Biochemist: What is the target, and where does the binder sit?

Structural biologist: It is nitrogen regulatory protein P-II from the Terrabacteria group. The binder, a nanobody, covers a largely hydrophobic helical stretch and reaches onto nearby strands and loops. All the structures and binding effects here come from computation rather than measurement.

Biochemist: The target sequence is: MIQAILTIVEKGHAEEVIDAAVQAGSHGGTIINARGSGVHETATLFGMGIEPEKELVMILADQANTPQIVDTIYETLDLRQPGNGIVFVQNTTRVRGLYQPTE

The starting nanobody is: QVQLVETGGGLVQAGGSLRLSCAASGNLSGLEIMGWFRQAPGKQRELVAAISRGGSTNYADSVKGRFTISRDNTKGSVYLQMNSLKPEDTAVYYCAALFLISVLGAQVYWGRGTQVTVSS

Predicted complex (target, then binder):
């Protein structure tokens, strides 16, 4: 089963996610520019800024490889710290457009 | 669940001083910004002062030079030293805290407020 590994980090950190994932056996991922909403507006209540720009990294992986990829991302980006990022996994039900090297 | 408890309010003569304290209870992970707001009768709640985990501060123009905010990150506590108090400072003072839930989310918690009354 193909799973989508989704990692959200502050702008400028997406390459670290990809590097960690590739080290753990991934073939790379897609970086999506994003903006956090709510956090920035909430901080302006205090007259203070929190960087709203985020990057989302999407990595497709076979479920057998997902735990190793997630663990390597978690440790490398130190996701124990609130605000460094979040990683989560979603199952897919149908995927088209993947390279299938065996025939 | 996080709760904020304010102490230190009261009645004081103009020119006097008060020190407000606020302590956050519960899990302090993600506590990023703490601050003080005030609301006088018939007016909207306004920011008084805020301080980040890293020590950056912001003050309302009306209190600059008279009020000092500080925090103890270990205790999850924030303090407001209010000097040279004026009748215009009379209000209910609310502690507020911003927690980062994740890179994507934040939650603000509010205290119940403490009354500060400055007599002329």

Numbering runs sequentially along each chain, without an antibody scheme. What touches what?

Structural biologist: Target F46 is surrounded by binder I33, F37, L47, A50, A96, L98 and V108, while target L45 meets framework residues F37 and W110. Binder N58 hydrogen-bonds to the backbone of target F46 and G47. In CDR3, V103 lies against target I8, K54, G83 and G85.

Biochemist: Does S52I/V103I sacrifice binding strength?

Structural biologist: No, predicted strength improves, making this the best design so far. In CDR2, I52 keeps serine's contact with target M48 but offers a more hydrophobic surface. I103 trades target G83 for V9, E10 and I86 and forms a backbone hydrogen bond with P82, while binder L100 picks up G83. The extra carbon at 103 probably fills space better, though either mutation could be responsible.

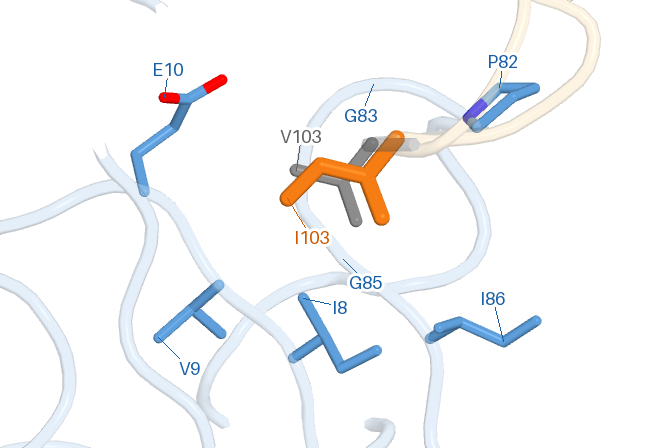
V103I near target I8, V9, E10 and I86, with the old side chain gray, the new one orange and target residues blue. Dashes in these pictures mark polar contacts in a single prediction; the text goes by what most predictions agree on, which may be fewer bonds.

Biochemist: What's the likely effect of adding S102N/L104F?

Structural biologist: Likely a loss in binding. In CDR3, residue 102 shifts from grazing target P82 to grazing G83. F104 keeps leucine's contact with target I8 and adds I86, but binder I103 loses target E10. The ring may crowd its neighbour.

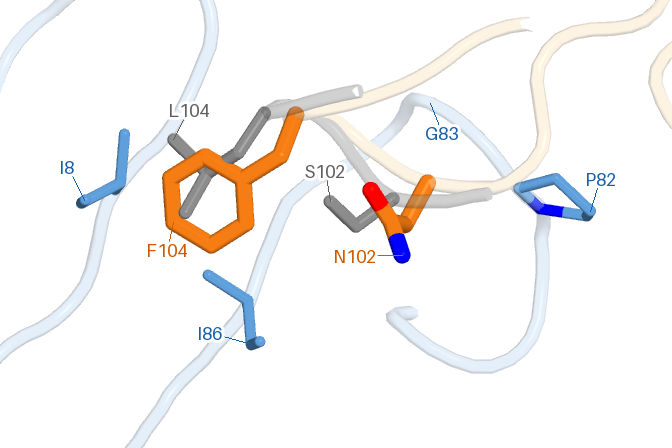
S102N/L104F beside target I8, P82, G83 and I86.

Biochemist: Summarise the binding consequence of L98Q/L100E.

Structural biologist: Greatly reduced binding is predicted, with no reliable placement of the nanobody. These CDR3 leucines normally cover target T42, A43 and F46, and G83, respectively. Polar replacements presumably suit that mostly nonpolar surface poorly.

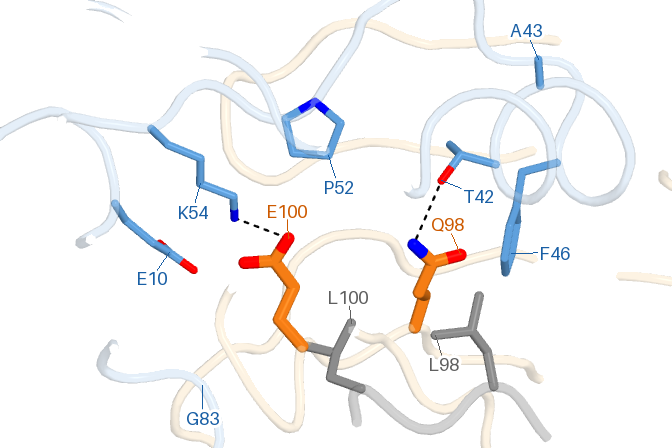
L98Q/L100E with target T42, A43, F46 and G83.

Biochemist: Tell me if I101S/V108W compromises binding.

Structural biologist: Yes, modelled binding is severely compromised. Binder I101 only brushes target P82, whereas V108 rests against L45 and F46. Tryptophan may be too large there, but this candidate's pose is too uncertain to show new contacts.

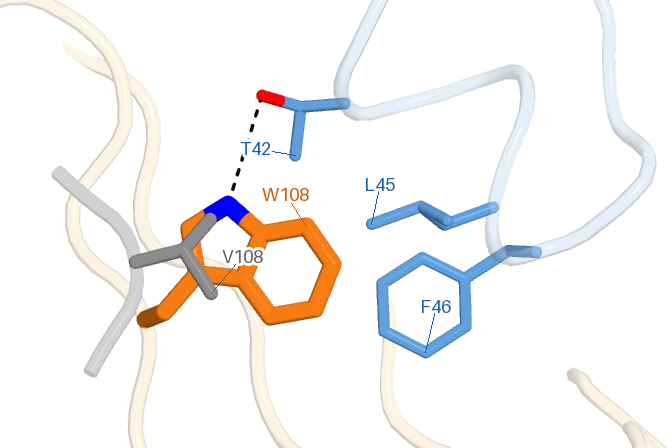
V108W with target T42, L45 and F46.

Biochemist: Assess whether I52N/I103L damages binding.

Structural biologist: It does; predicted binding suffers badly. N52 still meets target M48, now with a polar amide. L103 keeps target I8, K54 and G85 but loses V9, E10, I86 and the P82 hydrogen bond. Leucine matches isoleucine in size, so the position of the branch may matter.

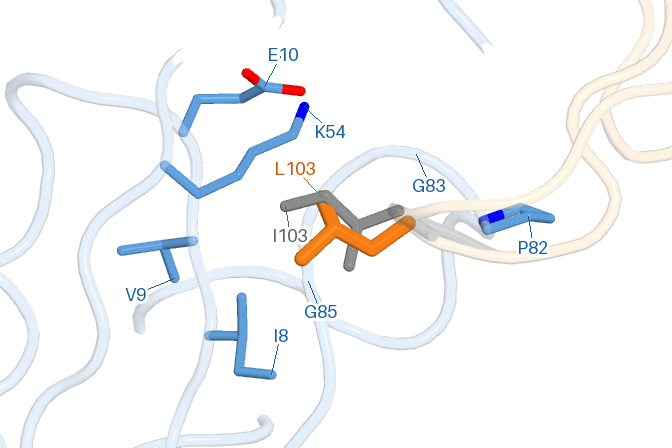
I103L among target I8, V9, E10, K54 and G85.

Biochemist: Does G30F/I103V/G105A sacrifice binding strength?

Structural biologist: Yes, computed strength falls. In CDR1, F30 turns a faint touch on target P82 into real packing, while A105, like glycine, only skims V39. Returning to valine at 103 gives up target I8, V9, E10, I86 and the P82 bond, which plausibly outweighs the ring's new contact.

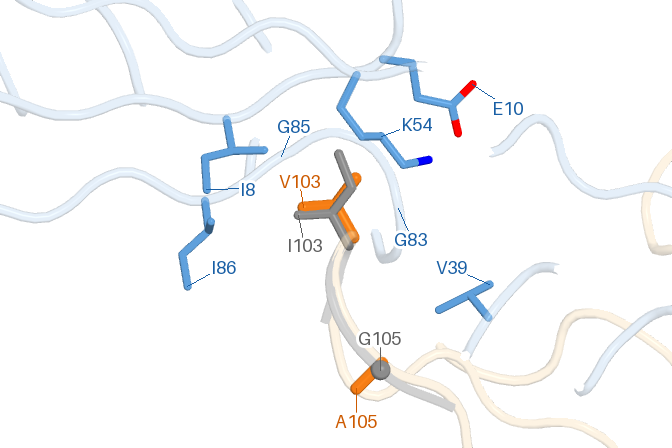
I103V/G105A near target I8, V39, K54 and G85.

Biochemist: What's the likely effect of S102G/G105E?

Structural biologist: Weaker binding is expected. Both CDR3 positions stay peripheral: 102 grazes target V39 and G83 instead of P82, and 105 still grazes V39. The contacts don't explain the loss, though moving a glycine could alter the loop's preferred shape.

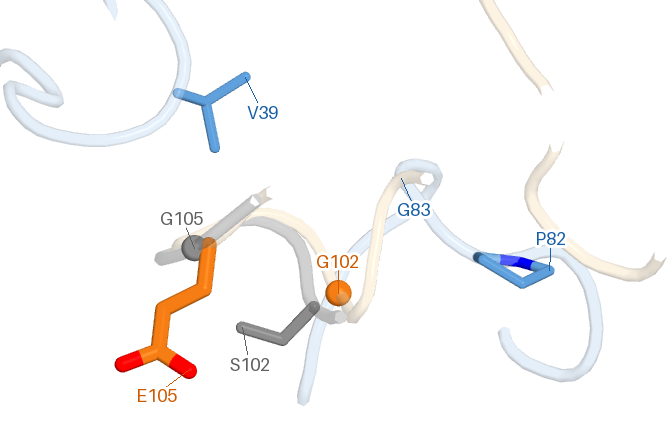
S102G/G105E beside target V39, P82 and G83.

Biochemist: Summarise what I33N/S102T means for binding.

Structural biologist: Sharply reduced binding, by prediction, and no dependable pose. Binder S102 hardly meets the target, but I33 in CDR1 lies against A43, F46 and M48. Burying an amide among those hydrophobic residues is the likelier problem, since it would shed water with few partners to compensate.

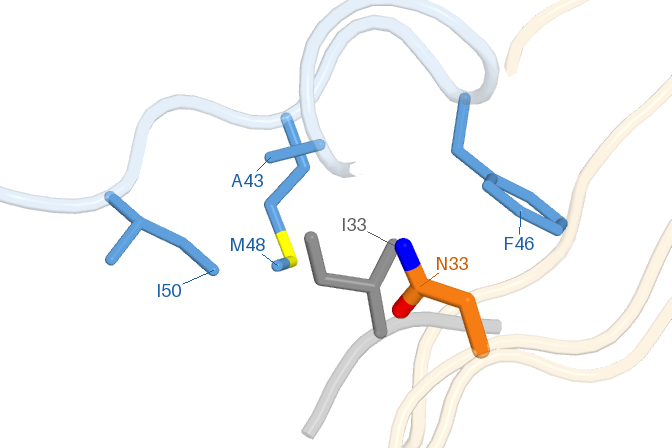
I33N with target A43, F46, M48 and I50.

Biochemist: Tell me if S102N/I103L compromises binding.

Structural biologist: Yes, predicted binding is heavily compromised. N102 merely brushes target I86, L103 retains only I8, and binder L104 comes off I8. Gains elsewhere, including a hydrogen bond from binder R53 to the target P82 backbone, apparently cannot offset the loosened CDR3.

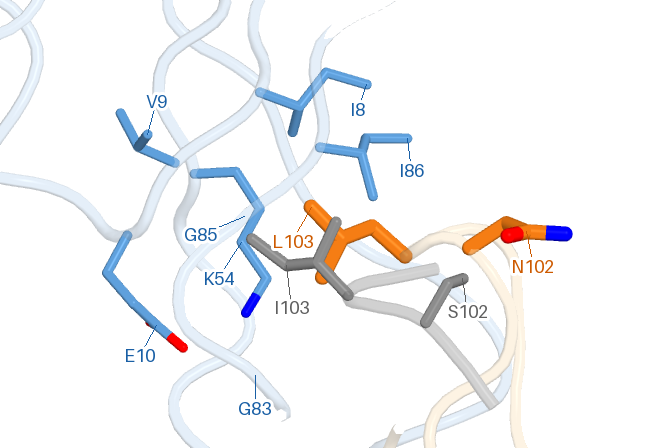
S102N/I103L near target I8, V9, E10 and I86.

Biochemist: Assess whether L100P/I103N damages binding.

Structural biologist: It does; computed binding suffers greatly, and no trustworthy pose emerges. The candidate replaces the leucine on target G83 and the isoleucine on the target's strands. Proline may distort CDR3, while asparagine is a poor partner for target I8 and I86.

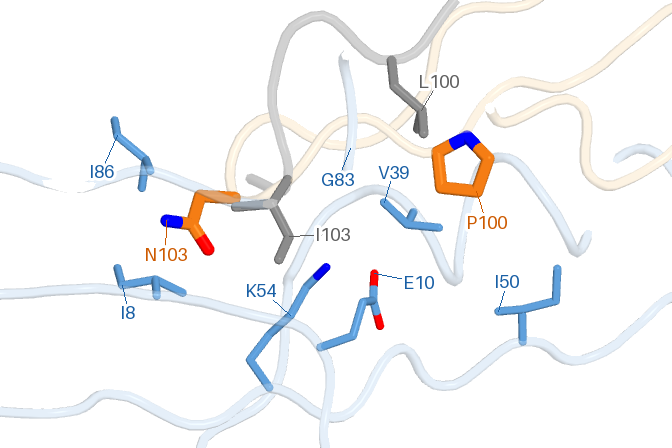
L100P/I103N with target I8, E10, G83 and I86.

Biochemist: Does L100I/I101E/A106Y sacrifice binding strength?

Structural biologist: Yes, a large loss is predicted. I100 loosens from target G83, and E101 remains marginal beside P82. Y106 keeps alanine's contact with target V39 and adds I50, but binder I33 and L98 both lose target A43. The bulky tyrosine may disturb how the helix sits.

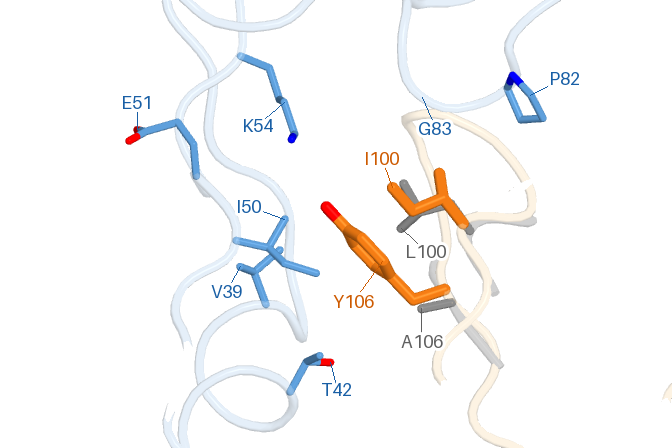
L100I/A106Y near target V39, I50, P82 and G83.

Biochemist: What's the likely effect of S29D/I103L?

Structural biologist: A steep loss in binding is expected. D29 in CDR1 grazes target P82 just as serine does. L103 holds only target I8 and G85, and binder L100 loses G83. Leucine at 103 keeps shedding contacts alongside different mutations, which suggests its shape fits poorly.

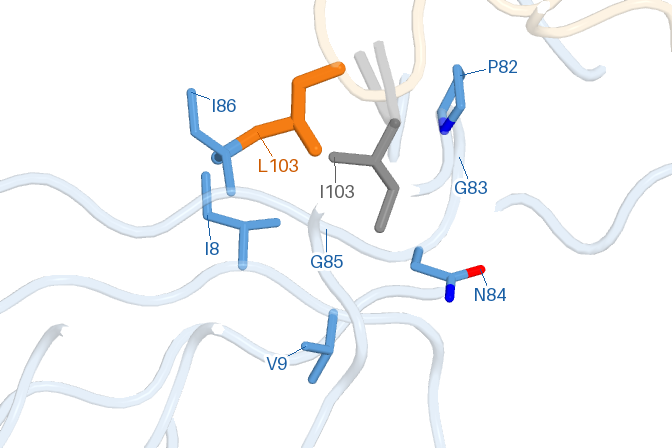
I103L beside target I8, V9, G85 and I86.

Biochemist: Summarise the binding consequence of E32S/S102D/A106G.

Structural biologist: Much reduced binding in the model. Binder residue 32 loses its light touch on target I50, D102 skims G83, and binder I103 loses I86. Without alanine's methyl group, G106 scarcely reaches target V39. Thinner packing and a floppier loop could both contribute.

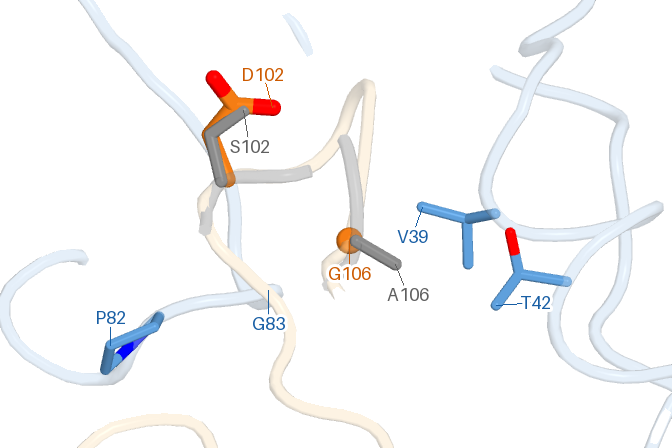
S102D/A106G near target V39, T42, P82 and G83.

Biochemist: Tell me if S29N/A97V/L104T compromises binding.

Structural biologist: It doesn't; it strengthens predicted binding, and these mutations join S52I/V103I in the best design so far. N29 brushes target R80 and Q81 as well as P82, V97 stays at the fringe of F46, and T104 keeps leucine's contact with I8. Binder L100 moves from target G83 to V39. The smaller threonine may let CDR3 settle, but the contacts single out no cause.

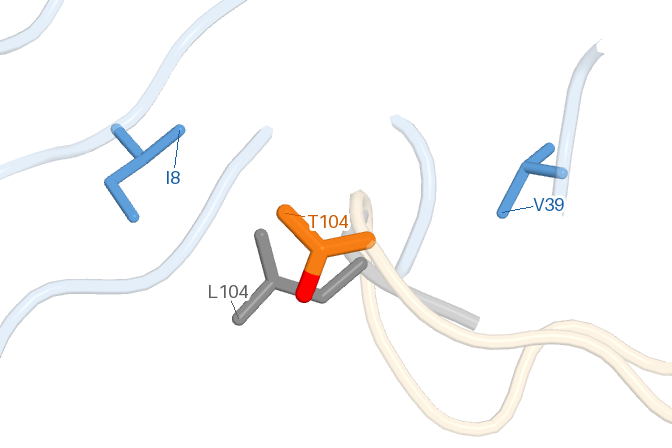
L104T beside target I8 and V39.

Biochemist: Assess whether S102P/T104R damages that design's binding.

Structural biologist: It does; expected binding drops steeply, and the pose is unresolved. Binder S102 lightly touches target P82 and I86, and T104 sits on I8. Proline restricts the backbone, and a long, charged arginine probably fits badly against that isoleucine.

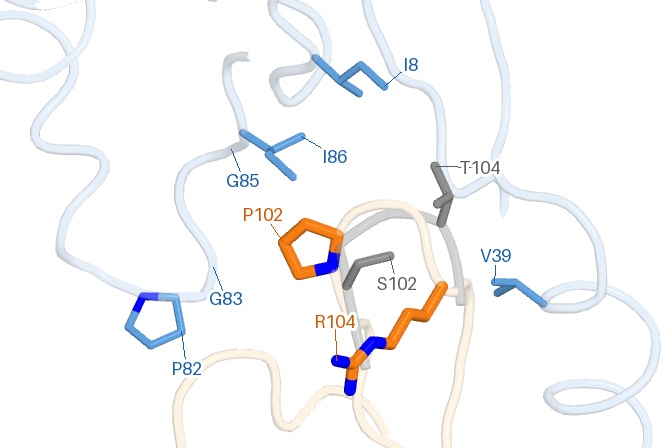
S102P/T104R with target I8, V39, P82 and I86.

Biochemist: Does A96S/L100Q/I101R sacrifice binding strength?

Structural biologist: Yes, much of the predicted strength goes. S96 still meets target F46, Q100 keeps V39 while swapping P82 for G83, and R101 stays marginal. Binder V108, however, loses target L45 and F46. That loss, along with polar groups against hydrophobic partners, may explain the result.

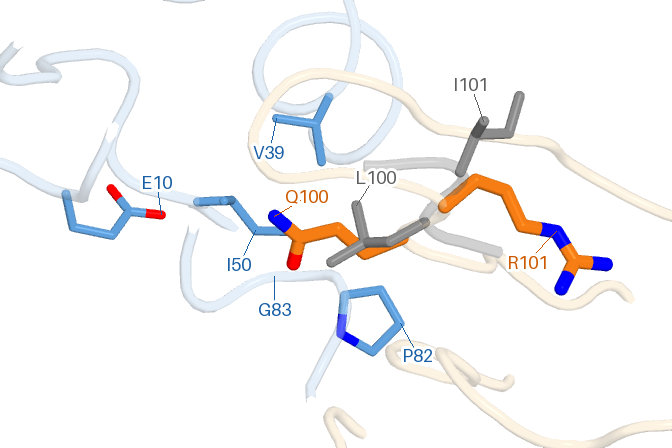
L100Q/I101R near target V39, P82 and G83.

Biochemist: What's the likely effect of G30N/E32L?

Structural biologist: A gain in binding is predicted, so this becomes the best design so far. In CDR1, N30 rests on target P82, which glycine hardly reaches. L32 removes a charge near target V39 and I50, though it only grazes them. Binder R53 gains a hydrogen bond to the P82 backbone as I103 loses its own, and binder A50 loses target M48. Either mutation might supply the benefit.

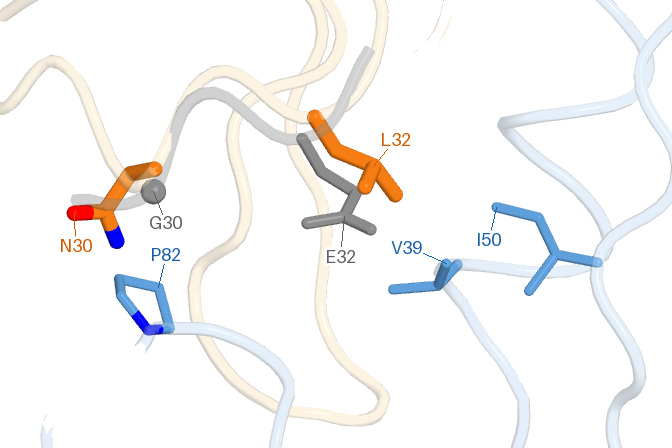
G30N/E32L beside target V39, I50 and P82.

Biochemist: Summarise what adding I33V/A50F does to binding.

Structural biologist: Computed binding is strongly reduced. The shorter V33 loses target A43, while F50 in CDR2 reaches M48 in addition to F46. Binder N58 loses its hydrogen bonds to target F46 and G47, and V108 comes off F46. The added ring seems to overfill the space around F46.

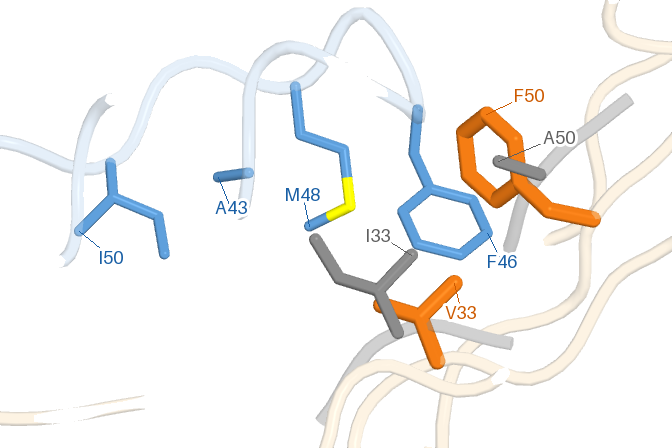
I33V/A50F around target A43, F46 and M48.

Biochemist: Tell me if N30I/I103W compromises binding.

Structural biologist: Yes, modelled binding is badly compromised. I30 preserves the contact with target P82. W103 keeps target I8, K54, G85 and I86 but loses V9, E10 and G83. Binder N29 and T104 also lose target P82 and K54, respectively. Tryptophan is probably too bulky to sit as isoleucine does.

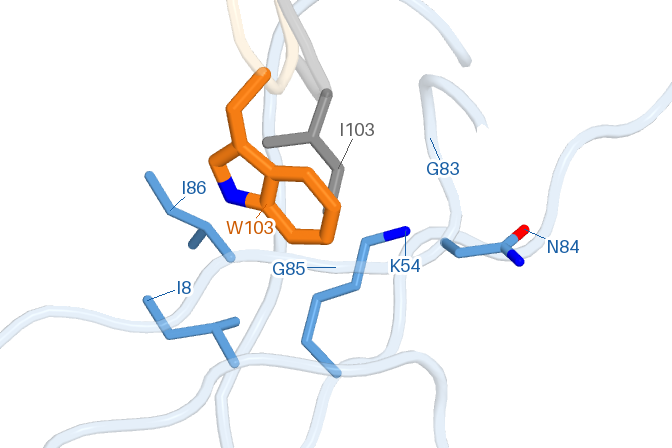
I103W near target I8, K54, G85 and I86, with the old binder laid onto the new pose.

Biochemist: Which design comes out best overall?

Structural biologist: The one carrying S29N/G30N/E32L/S52I/A97V/V103I/L104T. It is predicted to bind far better than the start, with a confidently modelled interface.

Its sequence is: QVQLVETGGGLVQAGGSLRLSCAASGNLNNLLIMGWFRQAPGKQRELVAAIIRGGSTNYADSVKGRFTISRDNTKGSVYLQMNSLKPEDTAVYYCAVLFLISITGAQVYWGRGTQVTVSS

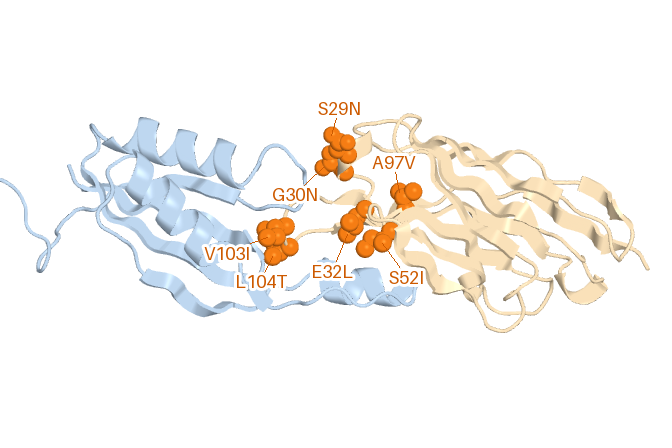
The whole final complex, with the target pale blue, the binder pale orange and side chains that differ from the start as orange spheres.

Biochemist: So what does this target want from a binder?

Structural biologist: The predictions favor a snug hydrophobic cradle for target L45, F46 and M48, built from binder I33, F37, L47, A50, I52, A96, L98, V108 and W110, with N58 bonding to the target backbone. On the strands around target I8 and I86, they favor isoleucine at 103 over valine, leucine, asparagine or tryptophan. Leucine at 100 and alanine at 106 cover target V39. A compact threonine suits 104, which in the final model meets target G36 and K54 and shares a backbone hydrogen bond with V39. Binder N29, N30 and R53 engage target P82.

They disfavor polar replacements at 33, 98 and 100, bulky ones at 50, 104, 106 and 108, and proline at 100 or 102. Every candidate that replaces S102 also fares worse, despite its light contacts. Because the mutations come in groups, these preferences are inferences, but they point to matching side-chain shape and preserving the existing packing before adding bulk.